The target was a HicB family antitoxin of a type II toxin-antitoxin system from Anaerolineae, possibly a single domain of it: MDSIADTIHVNVEYFTGFEDGEDDVGYAYYVASCQEIVAVTEGRTWSELMHNIHEMIAAHLEGEDSVKLYNLDPNARIIVTMELPENYAEIA

The starting design was an 89-residue minibinder: SKPPEVVLVLQVKIDVPVEKIDRFKAEYEEDKDGNVTVSVYAREIGEDEWTLLASITVPKEQVGPVTITVEMDQDGELILYVNFYILIN

In the starting complex, the binder's fifth strand paired with the target strand running from I78 to M82. Binder I68, V70 and M72 faced hydrophobic target residues, including W46, M50 and I53 of an adjacent helix, while binder I21 and D22 formed backbone hydrogen bonds near the start of that helix. All structures and changes in binding were computed, and none was checked by experiment. Mutations refer to the binder, and each mutant was compared with the parent sequence, the best design up to that point.

## Mutant 1: Y28V/E71R

With Y28V/E71R, the binder was predicted to bind less tightly. In the fifth strand, E71 had formed a salt bridge with target R77, so arginine replaced an attraction with a probable repulsion. In the second strand, the smaller V28 touched target Y88 instead of I91. Either mutation could have contributed, and the parent sequence was retained.

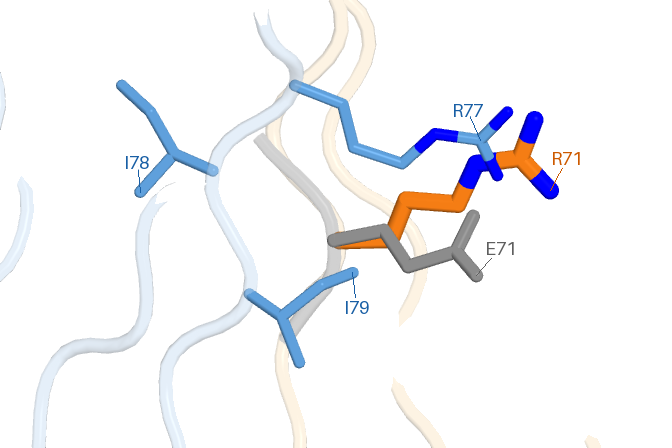
E71R beside target R77, I78 and I79, with the old side chain in gray, the new one in orange and target residues in blue. The close-ups each come from a single predicted structure, whose polar contacts are dashed; the text goes by what most predictions agree on, which may be fewer bonds.

## Mutant 2: R23F/V70F

The R23F/V70F variant was a weaker binder in the model and was discarded. F23 shifted from target Y14 to T45, while F70 kept valine's contacts with target W46 and M50. Despite new hydrogen bonds nearby, binder I21 and I68 lost their packing against target W46, and binder M72 lost target I53. The bulky ring at position 70 may have displaced its neighbors.

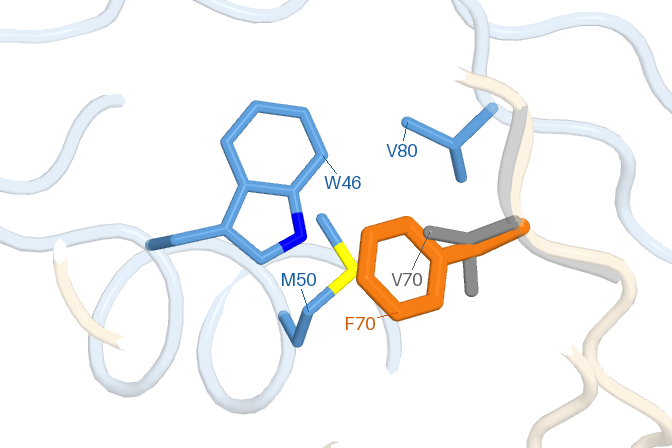
V70F with target W46, M50 and V80.

## Mutant 3: I68L/M72K

The next pair, I68L/M72K, greatly worsened predicted binding and was dropped. M72 had lain among target M50, I53, H54 and I78, but lysine kept only H54 and lost the backbone pairing with I78. L68 also lost target W46. A charge probably suited this hydrophobic patch poorly, although the altered branching at position 68 may have mattered too.

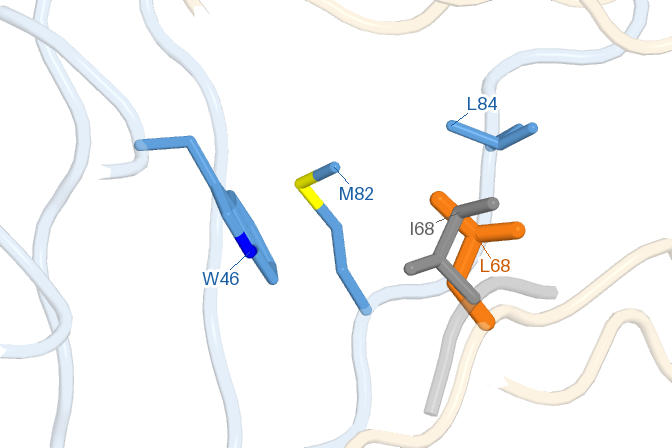
I68L with target W46, M82 and L84.

## Mutant 4: K25R/V40D

With K25R/V40D, computed binding was weaker, so the parent sequence stood. Position 25 only grazed the target with either side chain. V40, in the third strand, had rested against target L84, and aspartate largely gave up that contact. A carboxylate beside a leucine seemed the likelier cause.

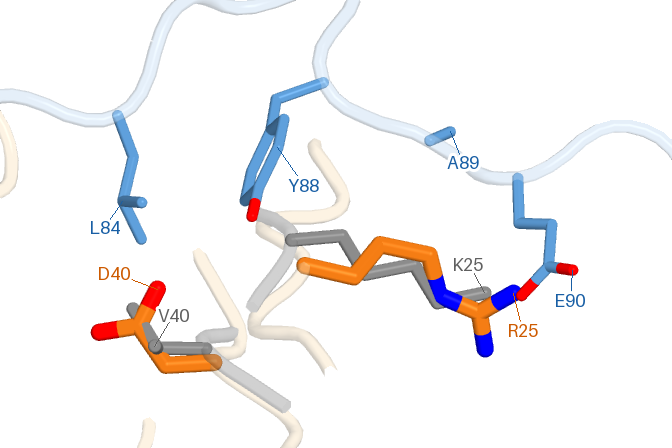
K25R and V40D with target L84, Y88, A89 and E90.

## Mutant 5: I68E/E71R

The I68E/E71R variant was predicted to be a far weaker binder and was discarded. No reliable complex was obtained, so its contacts could not be read. In the parent's geometry, glutamate would have put a charge between hydrophobic target W46 and L84, while arginine would again have faced target R77.

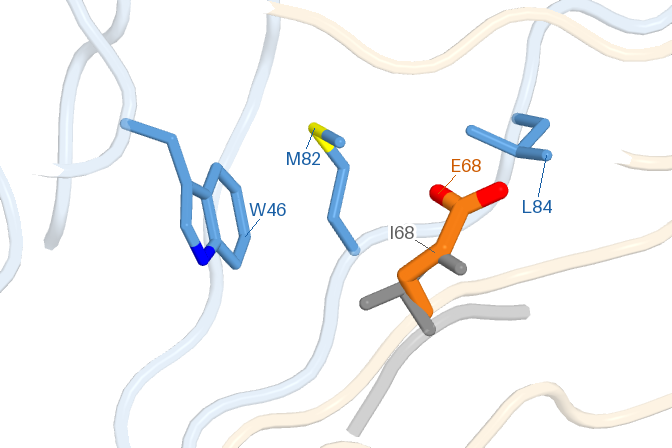
I68E, overlaid on the parent's pose, with target W46, M82 and L84.

## Mutant 6: K25Q/V66I

K25Q/V66I left predicted binding about the same and was not adopted. Q25 stayed at the margin of the interface. I66 preserved the backbone hydrogen bond to target L84 and added side-chain contact with it, suggesting that this end of the fifth strand had spare room but little to gain from filling it.

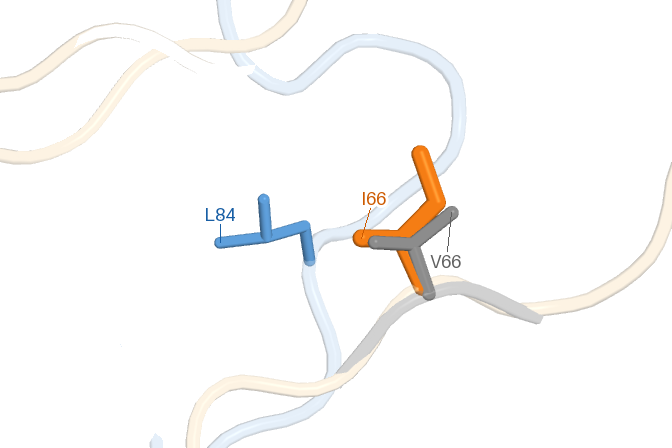
V66I with target L84.

## Mutant 7: I68W/M72L

With I68W/M72L, the binder was expected to bind much less tightly, and the pair was dropped. The model could not place it on the target with confidence. Tryptophan may have been too large for the space between target W46 and L84, and branched leucine may have fitted less well than flexible methionine against target M50 and I53.

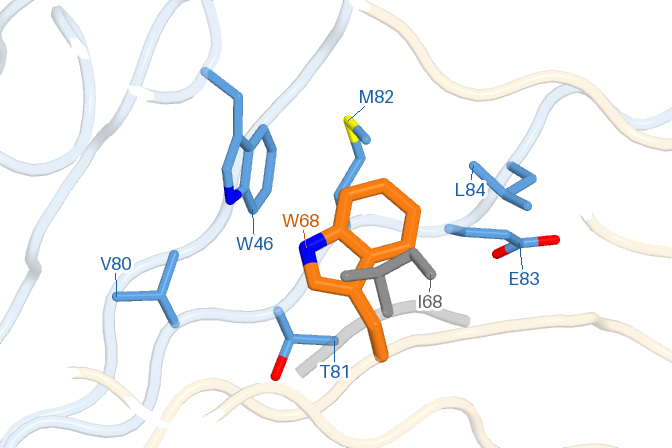
I68W, overlaid on the parent's pose, with target W46, M82 and L84.

## Mutant 8: R23I/F24V

The R23I/F24V variant matched the parent sequence in predicted binding and did not replace it. These second-strand residues gave up their contacts with target Y14 and W46, respectively. I23 merely brushed target Y30, and V24 gained a backbone hydrogen bond to target Y88. Neither original side chain appeared essential.

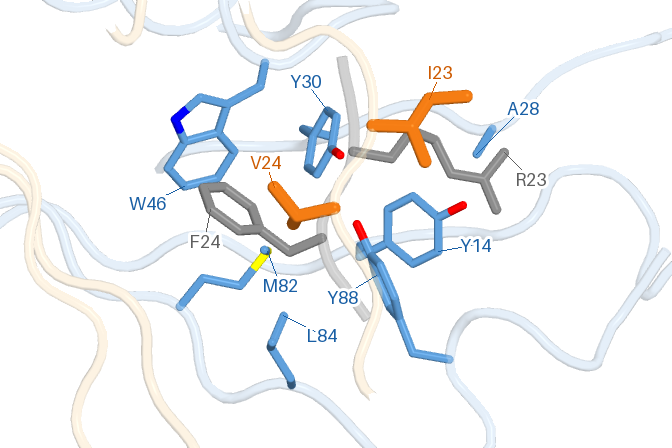
R23I and F24V with target Y14, Y30, W46 and Y88.

## Mutant 9: R23K/V66L

R23K/V66L had little effect on computed binding and was not kept. Lysine retained the positive charge and the contact with target Y14, adding a hydrogen bond to the backbone of target R44. L66 reached the side chain of target L84, as isoleucine had, again without evident benefit.

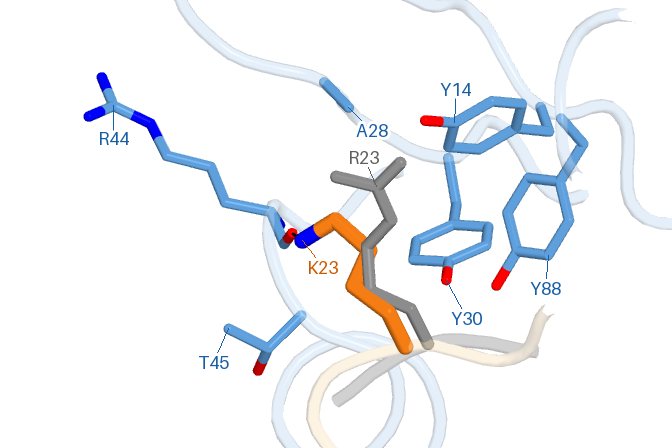
R23K with target Y14, Y30 and R44.

## Mutant 10: R23W/T67A

With R23W/T67A, the binder was predicted to bind about as tightly, leaving the parent sequence in place. The broad indole spread across target Y14, A28 and Y30. Alanine gave up most of threonine's contact with target E83, and binder A26 lost target L84. Gains and losses may have cancelled, or each may have been minor.

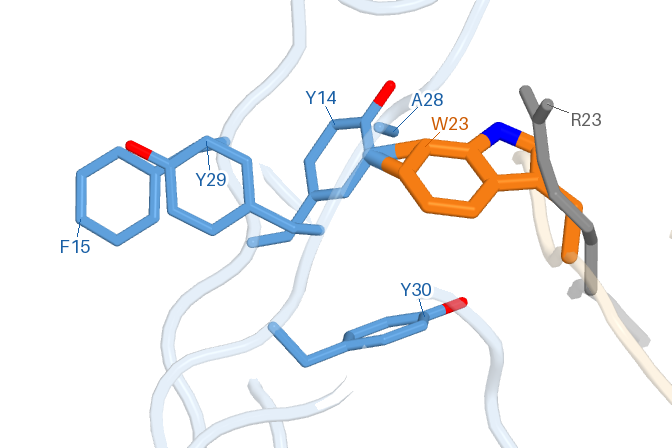
R23W with target Y14, A28 and Y30.

## Mutant 11: E71L/Q74N

The E71L/Q74N variant was no different in modelled binding and was set aside. L71 still touched target I79 but could form no salt bridge with R77. In the following loop, N74 exchanged hydrogen bonds to target H54 and A76 for one to N75. The salt bridge thus seemed dispensable, suggesting that mutant 1 had suffered from repulsion or from Y28V.

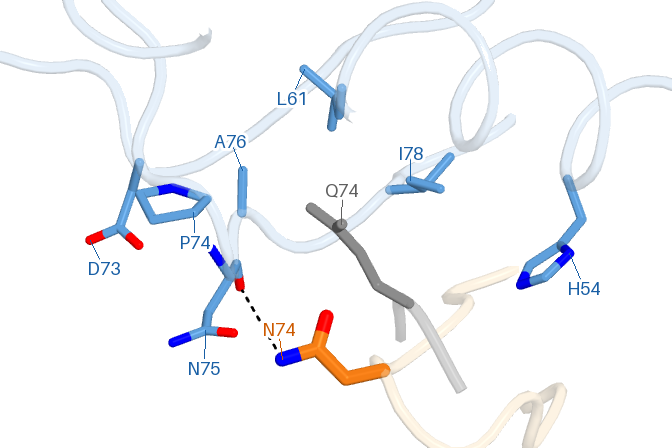
Q74N with target H54, N75 and A76.

## Mutant 12: F24M/L78Y

F24M/L78Y left predicted binding essentially unchanged and was not carried forward. Methionine, also hydrophobic, preserved phenylalanine's contact with target W46. In the sixth strand, the larger Y78 made fuller contact with target M50 than leucine had, with no net advantage.

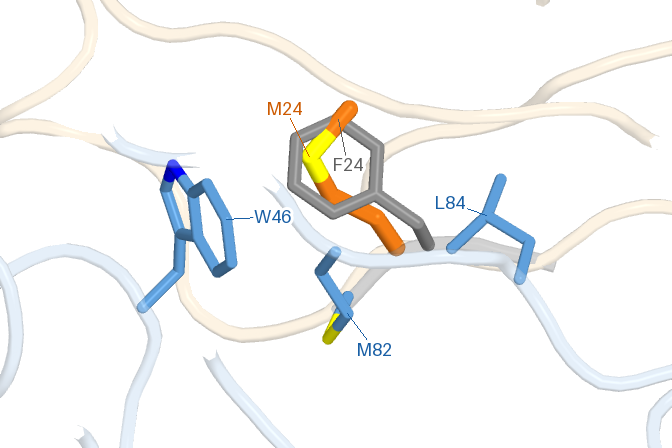
F24M with target W46, M82 and L84.

## Mutant 13: E19Q/R23K

With E19Q/R23K, computed binding was again similar, and the parent sequence remained. Loop residue 19 bonded to target S47 through its backbone, which plausibly explained why its charge could be removed. K23 this time only skimmed target Y14 and nearby residues, consistent with a loosely held side chain.

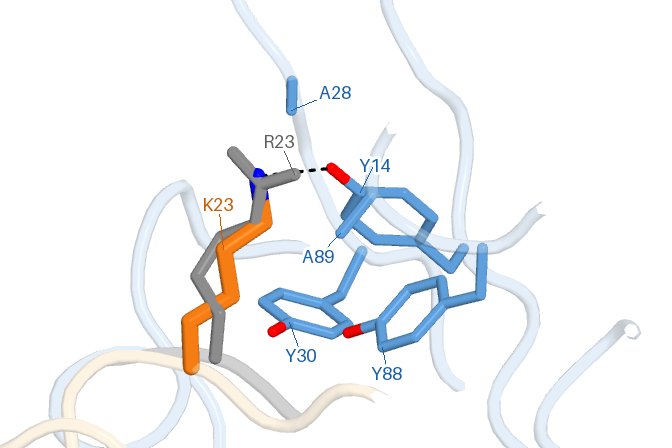
R23K with target Y14, A28, Y30 and Y88.

## Mutant 14: V18L/F24M

The V18L/F24M variant was predicted to be a weaker binder and was discarded. M24 still lay against target W46, while the faint contacts of loop residue 18 moved from target W46 and M50 to S47. Since F24M had been tolerated in mutant 12, V18L was the likelier cause, but the contacts offered no clear explanation.

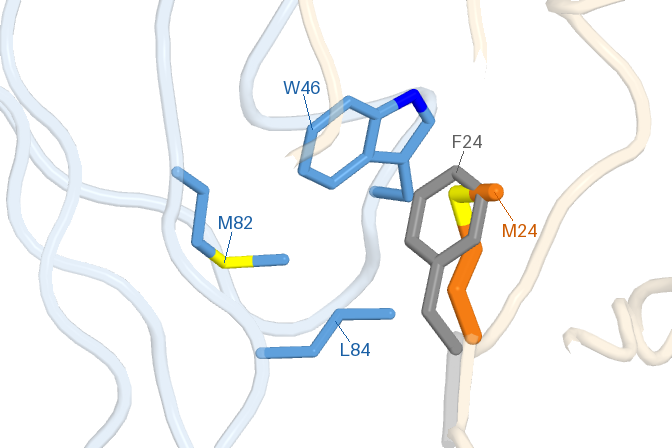
F24M with target W46, M82 and L84.

## Mutant 15: E19D/E27I

E19D/E27I improved predicted binding, and this mutant became the parent sequence. D19 kept the backbone hydrogen bond to target S47. E27 had made no lasting contact, and I27 only lightly touched target N87 and A89, but its neighbors gained more: binder A26 and Y28 formed backbone hydrogen bonds to target N87, and Y28 settled against target Y88. Isoleucine favors strands and removed a negative charge near the target's acidic tail, which may have helped the two segments pair, although neither mutation was tested alone.

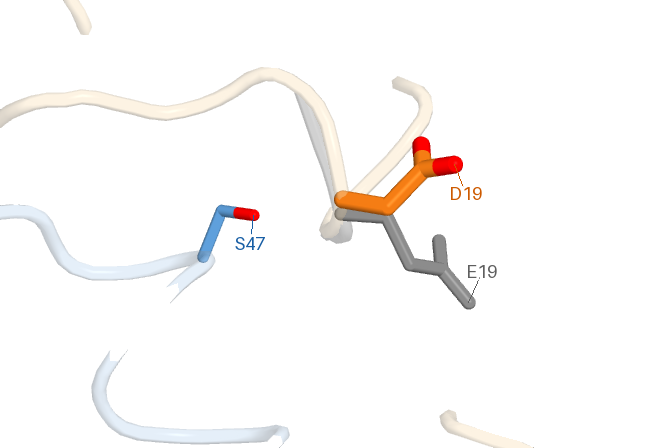
E19D with target S47.

## Mutant 16: D19R/A26Y

With D19R/A26Y, the binder was predicted to bind less tightly than the new parent, which was retained. R19 lost the hydrogen bond to target S47. Y26 reached target Y88 and A89, and its backbone bonded to E90 instead of N87. Meanwhile, binder I21, D22 and R23 lost interactions with target W46, Y30 and Y14, respectively. Either larger side chain may have pulled this segment out of position.

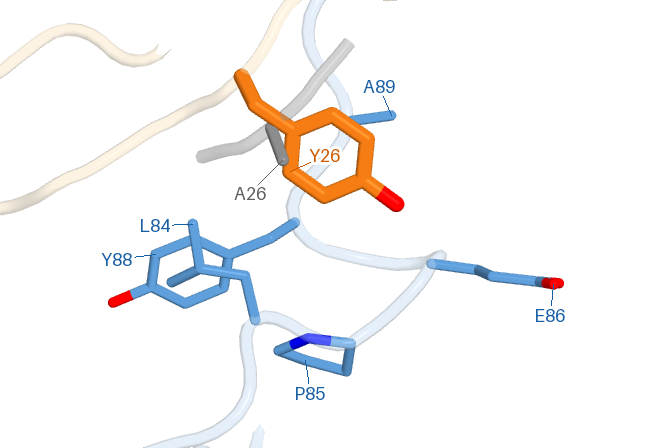
A26Y with target L84, Y88 and A89.

## Mutant 17: P17D/Q74M

The P17D/Q74M variant was a stronger binder in the model and became the parent sequence. Loop residue 17 had no persistent target contact before or after. M74 gave up glutamine's hydrogen bond to the backbone of target A76 but kept its own backbone bond to H54, and gained packing against target I57, L61, A76 and I78. Binder V70 also gained contact with target V80. Methionine probably extended the hydrophobic interface in a way that glutamine and asparagine could not, though a contribution from P17D was not excluded.

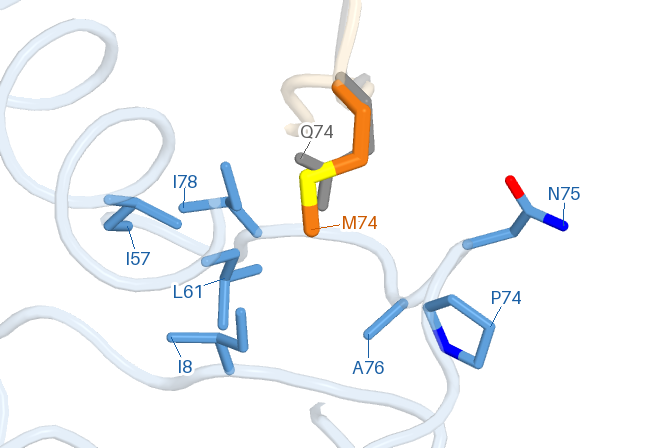
Q74M with target I57, L61, N75, A76 and I78.

## Mutant 18: I45P/G76P

I45P/G76P left computed binding about the same and was not adopted. Loop residue 45 lost contact with target T45. In the sixth strand, proline, which has no backbone NH, leaned against target H54 where glycine had hydrogen-bonded to it. Binder R23 gained hydrogen bonds while binder D19 lost its own, and these shifts may have balanced out.

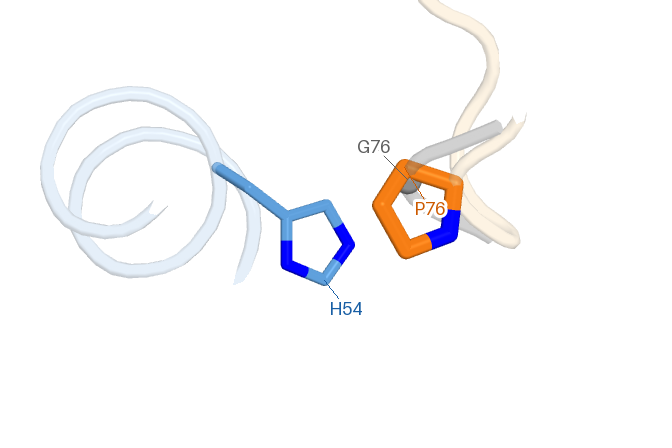
G76P with target H54.

## Mutant 19: D22Y/L80Y

With D22Y/L80Y, the binder was predicted to bind far less tightly, and the pair was dropped. Y80, in the sixth strand, contacted and hydrogen-bonded to target W46, which leucine had only grazed. However, Y22 lost aspartate's backbone bonds to target Y30 and W46, binder I21 separated from target W46, and binder D19 lost its bond to target S47. Either tyrosine could have dislodged this segment, by changing its conformation or by crowding the target tryptophan.

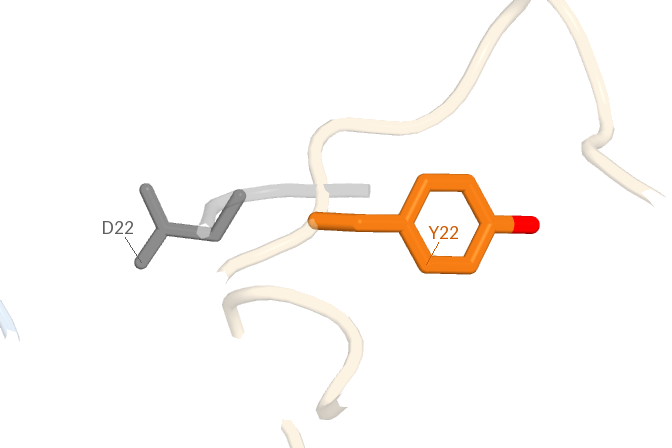
D22Y, with the previous binder overlaid on the new pose and no target residue near enough to be drawn.

## The final design and its site

The best design was mutant 17, which carried P17D/E19D/E27I/Q74M and was predicted, with a confidently modelled interface, to bind more tightly than the starting design: SKPPEVVLVLQVKIDVDVDKIDRFKAIYEEDKDGNVTVSVYAREIGEDEWTLLASITVPKEQVGPVTITVEMDMDGELILYVNFYILIN

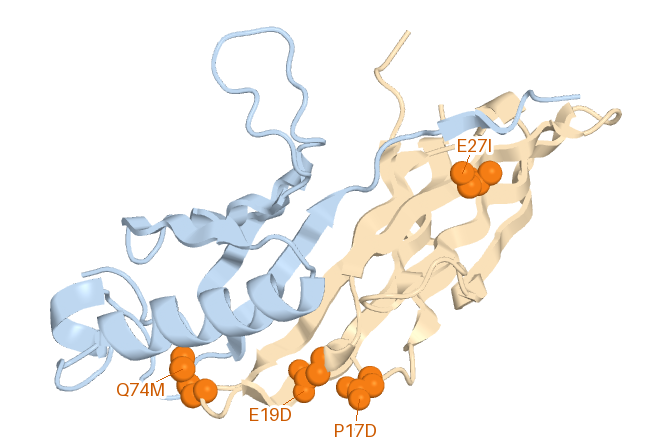
The final complex, with the target in pale blue, the binder in pale orange and side chains that differ from the start as orange spheres.

Because mutations were made in pairs, individual preferences remained inferences. The predictions favored a binder strand paired with target I78 to M82 and presenting a row of well-fitted hydrophobic side chains: I68 against target W46 and L84, V70 against W46 and M50, M72 against M50 and I53, and M74 reaching I57 and L61. They also favored backbone contacts on either flank, from binder residues 19 to 22 to target Y30, W46 and S47, and from binder 26 to 28 to target N87 to A89, with isoleucine at binder position 27 and a hydrophobic residue at 40 beside target L84.

Binder positions 23, 24 and 66 accepted several side chains with little predicted change, and position 71 accepted leucine in place of its salt bridge. The predictions argued against charges at binder positions 40, 68 and 72, arginine opposite target R77, aromatic rings at 68 and 70, and bulky substitutions that disturbed the binder's backbone contacts around target W46.